A binder for this site had to solve two chemical problems at once: cover the nonpolar side chains on a surface of helices and a short strand, and accommodate the polar and charged groups among them, which are costly to take out of water. The target was a toxin from Pseudomonadota, possibly a single domain of it, and the binder was a nanobody.

Target sequence: MPNFTFTPEALNDLTEIVKYTVAEWGKPQARTYVDGLKLVSNRLADQPSIGKNRPELARELYSFPYASHILFYTETLKGIIIVRVLHKNMDISQQF

Starting nanobody: EVQLVESGGGLVQAGGSLRLSCVASGINFNSHLMAWYRQPPGNERDWVATIILDLTMYADSVKGRFTVSRDNAKNTLYLQMNSLEPEDTATYYCWDSKNKIWGQGTLVTVSS

Predicted starting complex, target first:
């Protein structure tokens, strides 16, 4: 069964997103965000090719938009590894 | 000094259960994102579960079988592992995202 996993860097990205979301809009909004992230991550694990190939950032890197963020991931034999979760307005090239 | 110490690993038959603990010292982790990872023999370390506040996420391979939780009064992170399979055999590590530290790991062996 295809699956997804997080690098420690991606978990740190998620930590900051959840902390910000709880502070601004409370726990229910943070829960909605995390649930949606799980759904998108499962979809990408099932069909990794639907993301955009980003060779200008790193070899074999893909991206897929979610909410106000972009998921960056690599494909594996069993699904995907999510390597970063970055805000869509960031200077992405400086993050890699 | 900040330390994470895992315990509760051991040998268990397939279908069995184990509860892993990760005791934190030198920090109060109640607001931290904490995670469990595992490293199967001869393989890379893979994500298992994450908890931040009361929000949890699980790898698909363990969903419905494993439960991550924490007891802030004891400064301890738990991983309840049910319906264990041989593929769950690995060294399990806890991770604190804020301090970016790993524990030393606890070995879980699931026999058929």
């Amino acid at each position: 069964m295809p699956n997804f996993t997080f690098t420690p860097e991606a978990l740190n990205d998620l930590t900051e997103i959840v902390k910000y979301t709880v502070a601004e809009w409370g726990k229910p909004q943070a829960r909605t965000y995390v649930d949606g992230l799980k759904l998108v991550s499962n979809r990408l694990a099932d069909q990794p090719s639907i993301g955009k190939n980003r060779p200008e950032l790193a070899r074999e890197l893909y991206s897929f938009p979610y909410a106000s963020h972009i998921l960056f991931y690599t494909e594996t034999l069993k699904g995907i590894i999510i390597v970063r979760v970055l805000h869509k307005n960031m200077d992405i090239s400086q993050q890699f | 000094e900040v330390q994470l110490v895992e315990s509760g690993g051991g040998l268990v038959q397939a279908g069995g259960s184990l509860r892993l603990s990760c005791v934190a010292s030198g920090i109060n982790f109640n607001s931290h994102l904490m995670a469990w990872y595992r490293q199967p023999p001869g393989n890379e370390r893979d994500w298992v579960a994450t908890i931040i506040l009361d929000l949890t996420m699980y790898a698909d391979s363990v969903k419905g079988r494993f439960t991550v939780s924490r007891d802030n009064a004891k400064n301890t992170l738990y991983l309840q592992m049910n319906s264990l399979e041989p593929e769950d055999t690995a060294t399990y590590y806890c991770w604190d995202s804020k301090n970016k530290i790993w524990g030393q790991g606890t070995l879980v062996t699931v026999s058929s």

Every effect came from comparing the scores of predicted interfaces, so structures and outcomes alike were computed rather than measured. Residues were numbered sequentially along each chain, not by an antibody scheme.

At the start, the binder's framework residues Tyr37, Trp47 and Trp102 covered the target between Phe4 and Leu11, while its CDR loops lay mainly against the helices. Each round tested substitutions on the incumbent, the best design so far, and they were carried forward only if the variant ranked better.

## Round 1: positions 52 and 59

I52T+A59I left the ranking about unchanged. In CDR2, Ile52 had rested against target Thr15 and Val18, whereas threonine only grazed Val18. Ile59 reached target Asn3, and binder Trp47 lost its backbone hydrogen bond to target Thr5. The gains and losses may have cancelled.

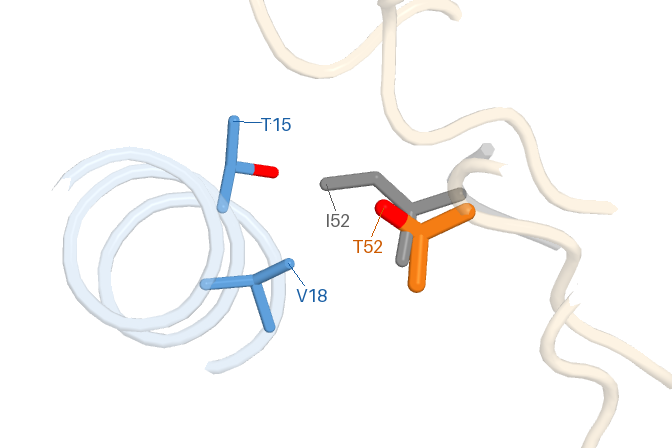
I52T beside target Thr15 and Val18, with the old side chain gray, the new one orange and target residues blue. These views use one predicted model apiece and draw its polar contacts as dashes; only those that persist from model to model count as bonds in the text.

## Round 2: positions 55 and 56

L55F+T56I was predicted to be harmless but no improvement. Phe55 in CDR2 kept leucine's contacts with target Ala30 and Arg31 and added Val18, while Ile56 merely brushed target Lys38. The extra nonpolar bulk apparently bought little.

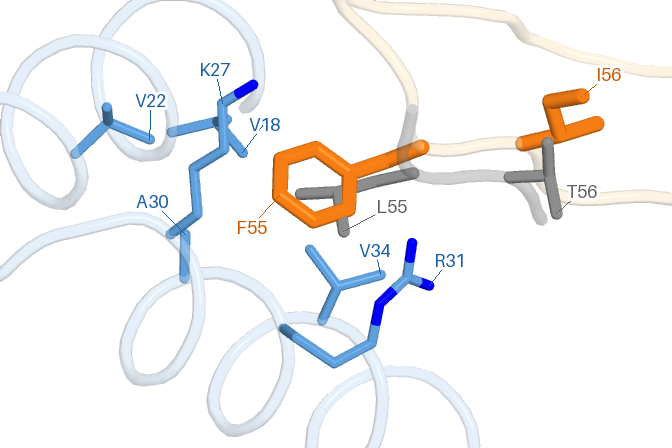
L55F+T56I with target residues including Val18, Ala30 and Arg31.

## Round 3: positions 55 and 98

With L55I+K98D, computed binding went up sharply, and this variant became the incumbent. Lys98 in CDR3 had lacked a steady partner, but aspartate formed a salt bridge with target Lys19. Ile55 kept target Arg31 and exchanged Ala30 for Val34, and binder Ser97 gained hydrogen bonds to the backbone of target Leu11 and Asn12. The new charge pair was a plausible cause, although neither substitution was tested alone.

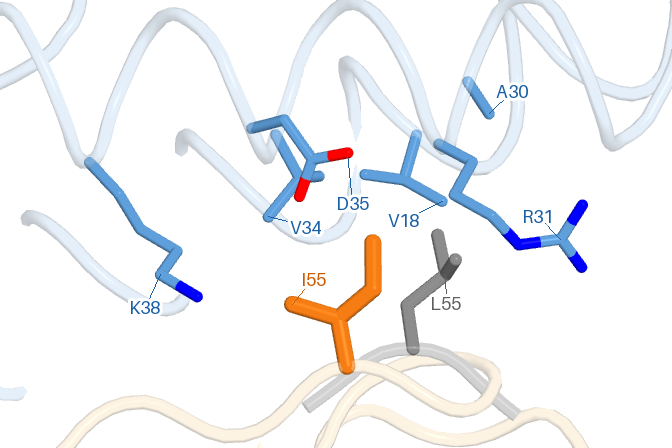
L55I among target residues including Ala30, Arg31 and Val34.

## Round 4: positions 95 and 97

W95V+S97T ranked far worse. In CDR3, Trp95 had lain against target Pro8, a contact that the smaller valine did not maintain. Thr97 touched target Leu11 and kept serine's hydrogen bond to Thr15, but lost those to Leu11 and Asn12. Aromatic rings pair well with proline, so either change could have been costly.

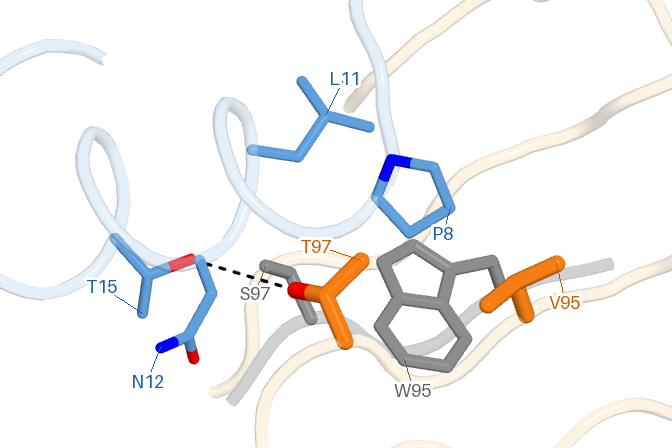
W95V+S97T facing target Pro8, Leu11, Asn12 and Thr15.

## Round 5: positions 59 and 97

A59T+S97N underperformed in silico. Asn97 still hydrogen-bonded to target Asn12 and Thr15, though no longer to the Leu11 backbone, and Thr59 only skimmed target Asn3 and Phe4. Contacts elsewhere were both gained and lost, suggesting that the longer amide may have needed some resettling of the interface.

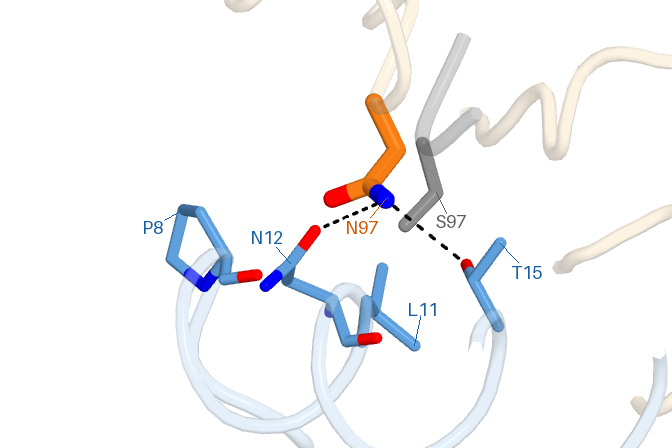
S97N near target Pro8, Leu11, Asn12 and Thr15.

## Round 6: positions 97 and 98

S97F+D98S was far inferior by the score. The complex could not be modelled reliably, so no new contacts could be read. The pair removed both the hydroxyl of Ser97 and the charge facing target Lys19, and a phenyl ring probably had little room so close to the helix.

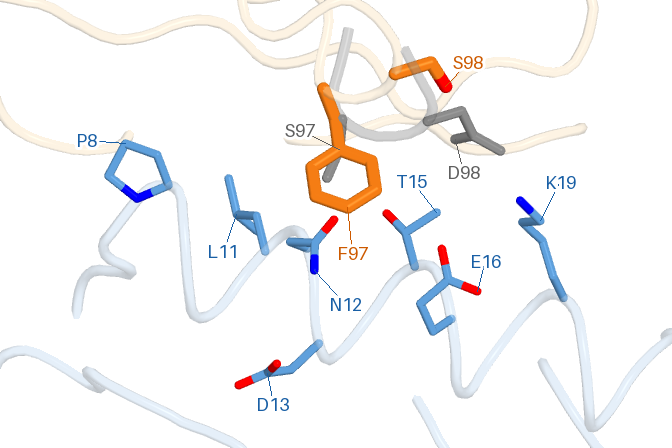
S97F+D98S with target residues including Asn12, Thr15 and Lys19.

## Round 7: positions 53 and 55

Computed binding went down with L53D+I55V. Asp53 made more contact with target Lys27 than leucine had, yet formed no salt bridge. Val55 retained target Arg31 and Val34 with one carbon fewer, and binder Asp60 left target Asn3. These contacts offered no clear explanation.

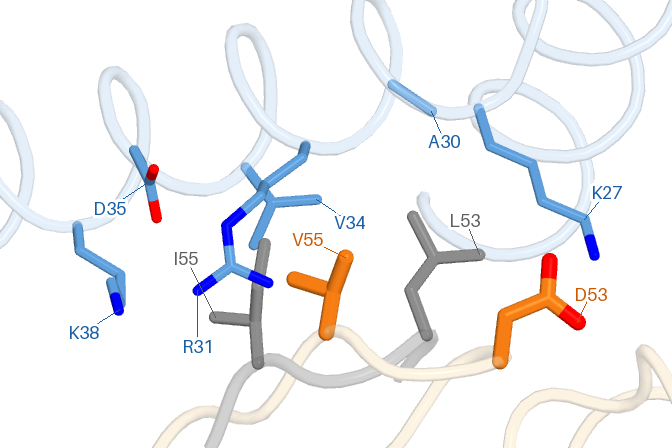
L53D+I55V beside target residues including Lys27, Arg31 and Val34.

## Round 8: positions 54 and 98

D54A+D98S was predicted to be harmful. Asp54 in CDR2 had formed a salt bridge with target Arg31, as Asp98 had with target Lys19. Alanine found no lasting partner, and serine only grazed target Thr15 and Lys19. At least one of the charge pairs seemed to matter.

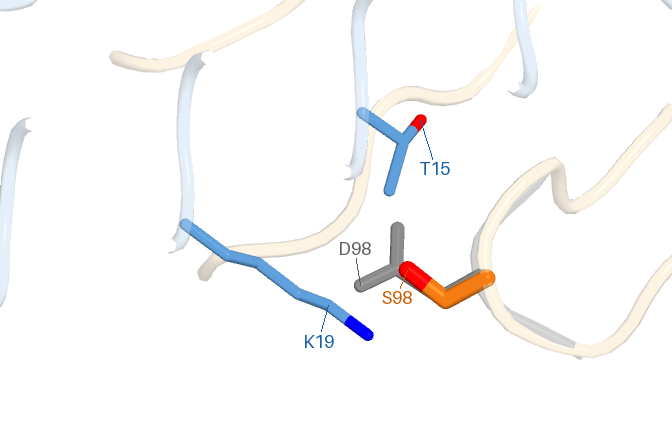
D98S opposite target Thr15 and Lys19.

## Round 9: positions 52 and 98

I52L+D98Q ranked worse than the incumbent. Leu52 met target Val18 as isoleucine had, but neutral Gln98 replaced the salt bridge to target Lys19 with glancing contacts. Binder Ser97 also lost its hydrogen bonds to the target backbone. Polarity alone appeared to be no substitute for negative charge at position 98.

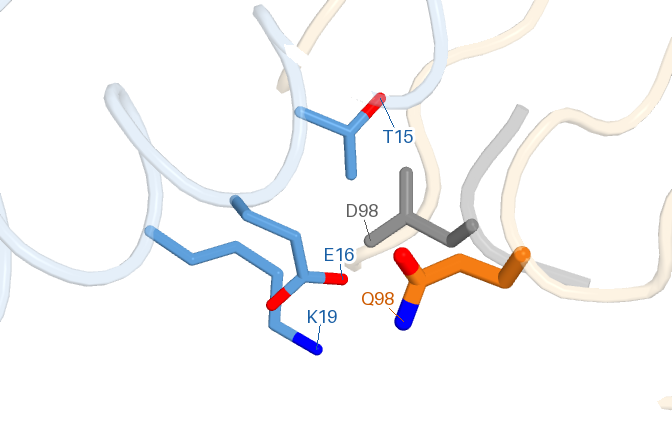
D98Q near target Thr15, Glu16 and Lys19.

## Round 10: positions 98 and 100

The variant carrying D98K+K100R was inferior by the score. Lys98 put a positive charge close to target Lys19, presumably turning attraction into repulsion. Further along CDR3, Arg100 touched target Asn12 more lightly than lysine had, and binder Ser97 again lost its bonds to the target backbone.

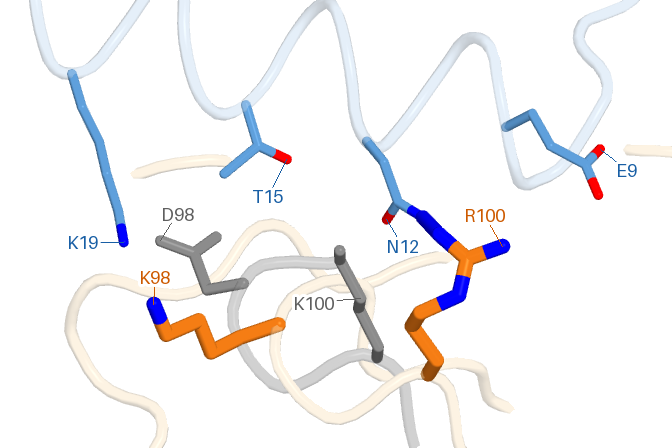
D98K+K100R with target Glu9, Asn12, Thr15 and Lys19.

## Round 11: positions 52 and 53

I52Y+L53I outperformed the incumbent in silico and replaced it. Where Ile52 had contacted only target Val18, tyrosine spread across Val18, Lys19 and Val22, and Ile53 settled more fully against target Lys27. Binder Ser31 and Trp47 gained backbone hydrogen bonds to target Lys19 and Thr5, respectively. Broader coverage of the helix may have outweighed the withdrawal of binder Leu33 from target Leu11 and Leu14.

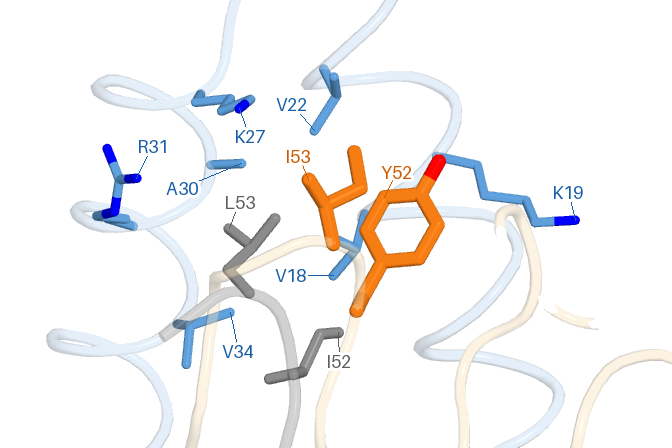
I52Y+L53I against target residues including Val18, Lys19, Val22 and Lys27.

## Round 12: positions 54 and 55

D54L+I55V sent computed binding steeply down. Asp54 had by now formed salt bridges with both Lys27 and Arg31 of the target, whereas leucine scarcely reached Arg31. Val55 kept isoleucine's partners, so the missing carboxylate was the likelier cause, although valine had also featured in the decline of round 7.

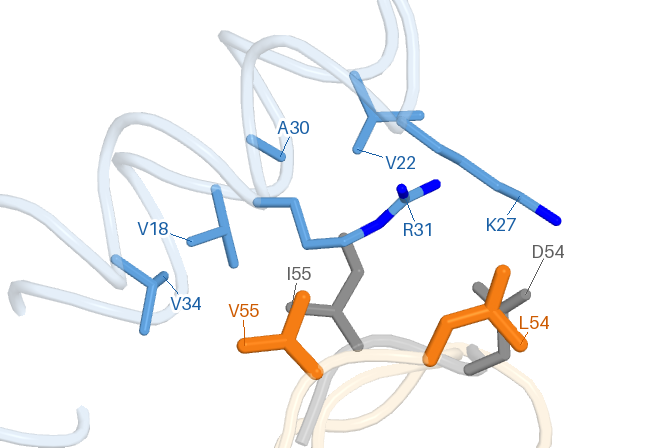
D54L+I55V near target residues including Lys27, Arg31 and Val34.

## Round 13: positions 50 and 97

T50L+S97I underperformed by a wide margin in silico, and the binder's placement became uncertain. Thr50 had sat at the edge of target Leu11, and Ser97 had hydrogen-bonded to the backbone of that same residue. Larger branched side chains might have crowded the helix.

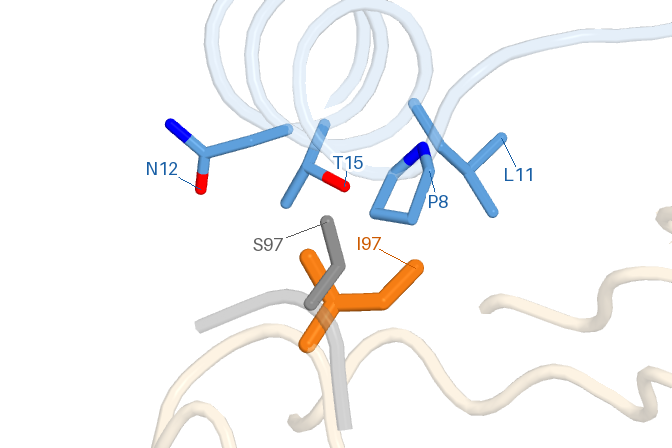
S97I with target Pro8, Leu11, Asn12 and Thr15.

## Round 14: positions 53 and 97

I53R+S97D was predicted to be very harmful, and no trustworthy complex emerged. Judging from the old contacts, Arg53 would have brought positive charge toward target Lys27, while Asp97 would have pressed a carboxylate against backbone groups of target Leu11 and Asn12. Either could have been unfavorable.

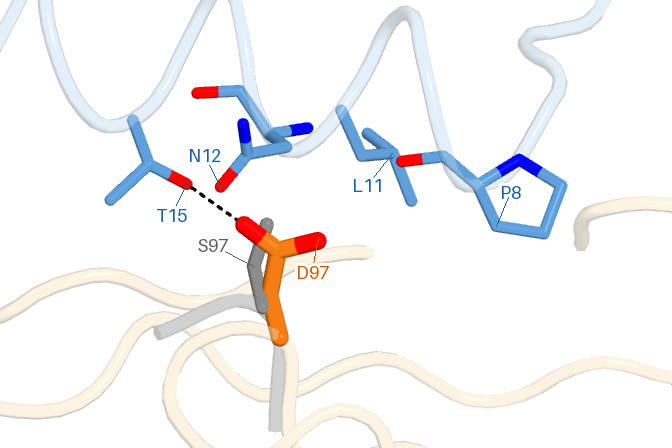
S97D beside target Pro8, Leu11, Asn12 and Thr15.

## Round 15: positions 31 and 35

S31I+A35V, both in CDR1, ranked far worse and gave no dependable binding geometry. Ser31 had made a backbone hydrogen bond with target Lys19, and Ala35 had lightly touched target Leu11. Both side chains grew, but those modest contacts did not explain so large a loss.

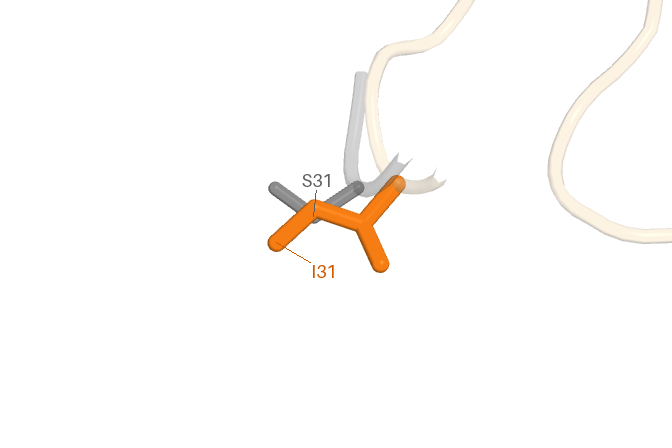
S31I, with no target residue close enough to be drawn.

## Round 16: positions 53 and 100

By the score, I53W+K100Y was greatly inferior. Ile53 had leaned on target Lys27 and Lys100 on target Asn12. Rigid aromatic rings may have fitted poorly at one or both sites, but the predicted arrangement was too uncertain to tell.

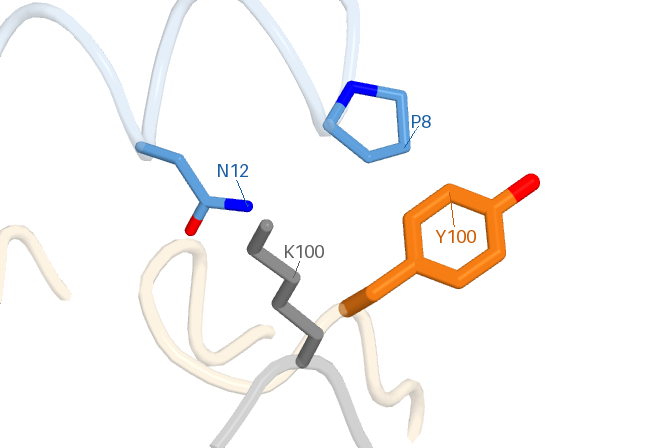
K100Y near target Pro8 and Asn12.

## Round 17: positions 53 and 97

I53L+S97P was far superior by the score and became the incumbent. Proline gave up serine's side-chain hydrogen bonds, but nestled against target Leu11 and Asn12 and made a backbone hydrogen bond with Asn12. The binder shifted: position 53 moved from target Lys27 to Arg31, binder Ser31 hydrogen-bonded to target Lys27, and Tyr52 reached target Ala30. The compact ring may have fitted the helix while stiffening CDR3, though its effect was not separated from the return to Leu53.

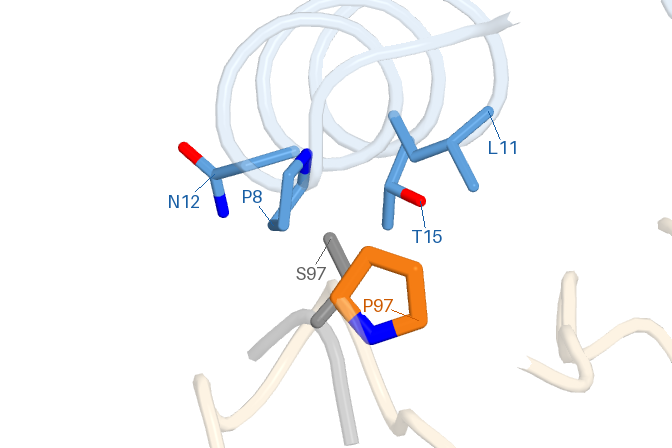
S97P facing target Pro8, Leu11, Asn12 and Thr15.

## Round 18: positions 55 and 98

With I55L+K98D reversed by I55L+D98K, computed binding fell sharply. Lys98 again faced target Lys19 with a like charge in place of a salt bridge. Leu55 kept target Arg31 but traded Val34 and Asp35 for Ala30. The pair adopted in round 3 thus appeared to matter in the shifted pose too.

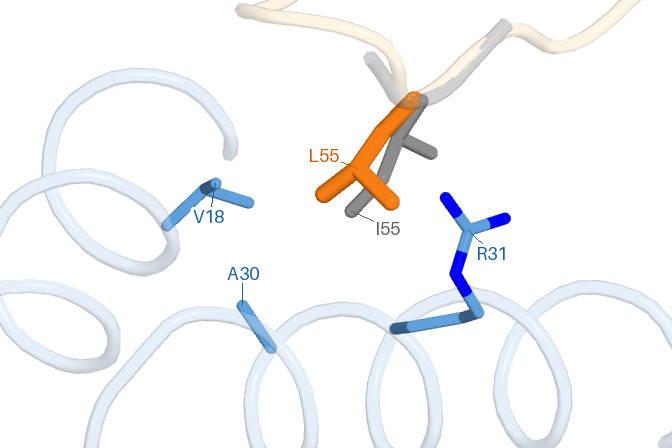
I55L near target Val18, Ala30 and Arg31, with the old binder laid onto the new pose.

## What the predictions favored

The best design was that of round 17, which carried I52Y+L55I+S97P+K98D relative to the start. It ranked far better than the starting nanobody, and its interface was predicted with confidence.

Final nanobody: EVQLVESGGGLVQAGGSLRLSCVASGINFNSHLMAWYRQPPGNERDWVATIYLDITMYADSVKGRFTVSRDNAKNTLYLQMNSLEPEDTATYYCWDPDNKIWGQGTLVTVSS

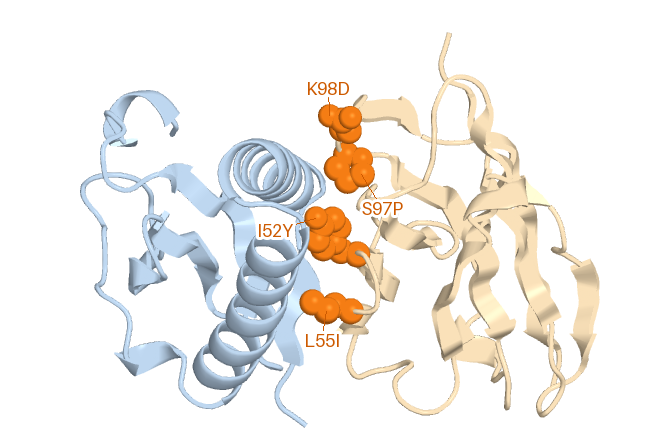
The final complex, with the target pale blue, the binder pale orange and side chains that differ from the start as orange spheres.

The modelled interface rested on an aromatic platform, binder Tyr37, Trp47, Trp95 and Trp102, over the target from Phe4 to Leu11. Of these, only Trp95 was ever varied. Along the helices, the predictions favored a broad ring at binder position 52, against target Val18, Ala30 and Val34, and isoleucine at 55, reaching Val34. They favored aspartates at 54 and 98, opposite target Arg31 and Lys19, and a compact residue at 97, with proline alongside Leu53 ranking best.

The changes to avoid were removal of either acid, positive charge at 98, shrinking Trp95, and branched, bulky or charged side chains at 97. Because substitutions always came in pairs, each single-position preference remained an inference.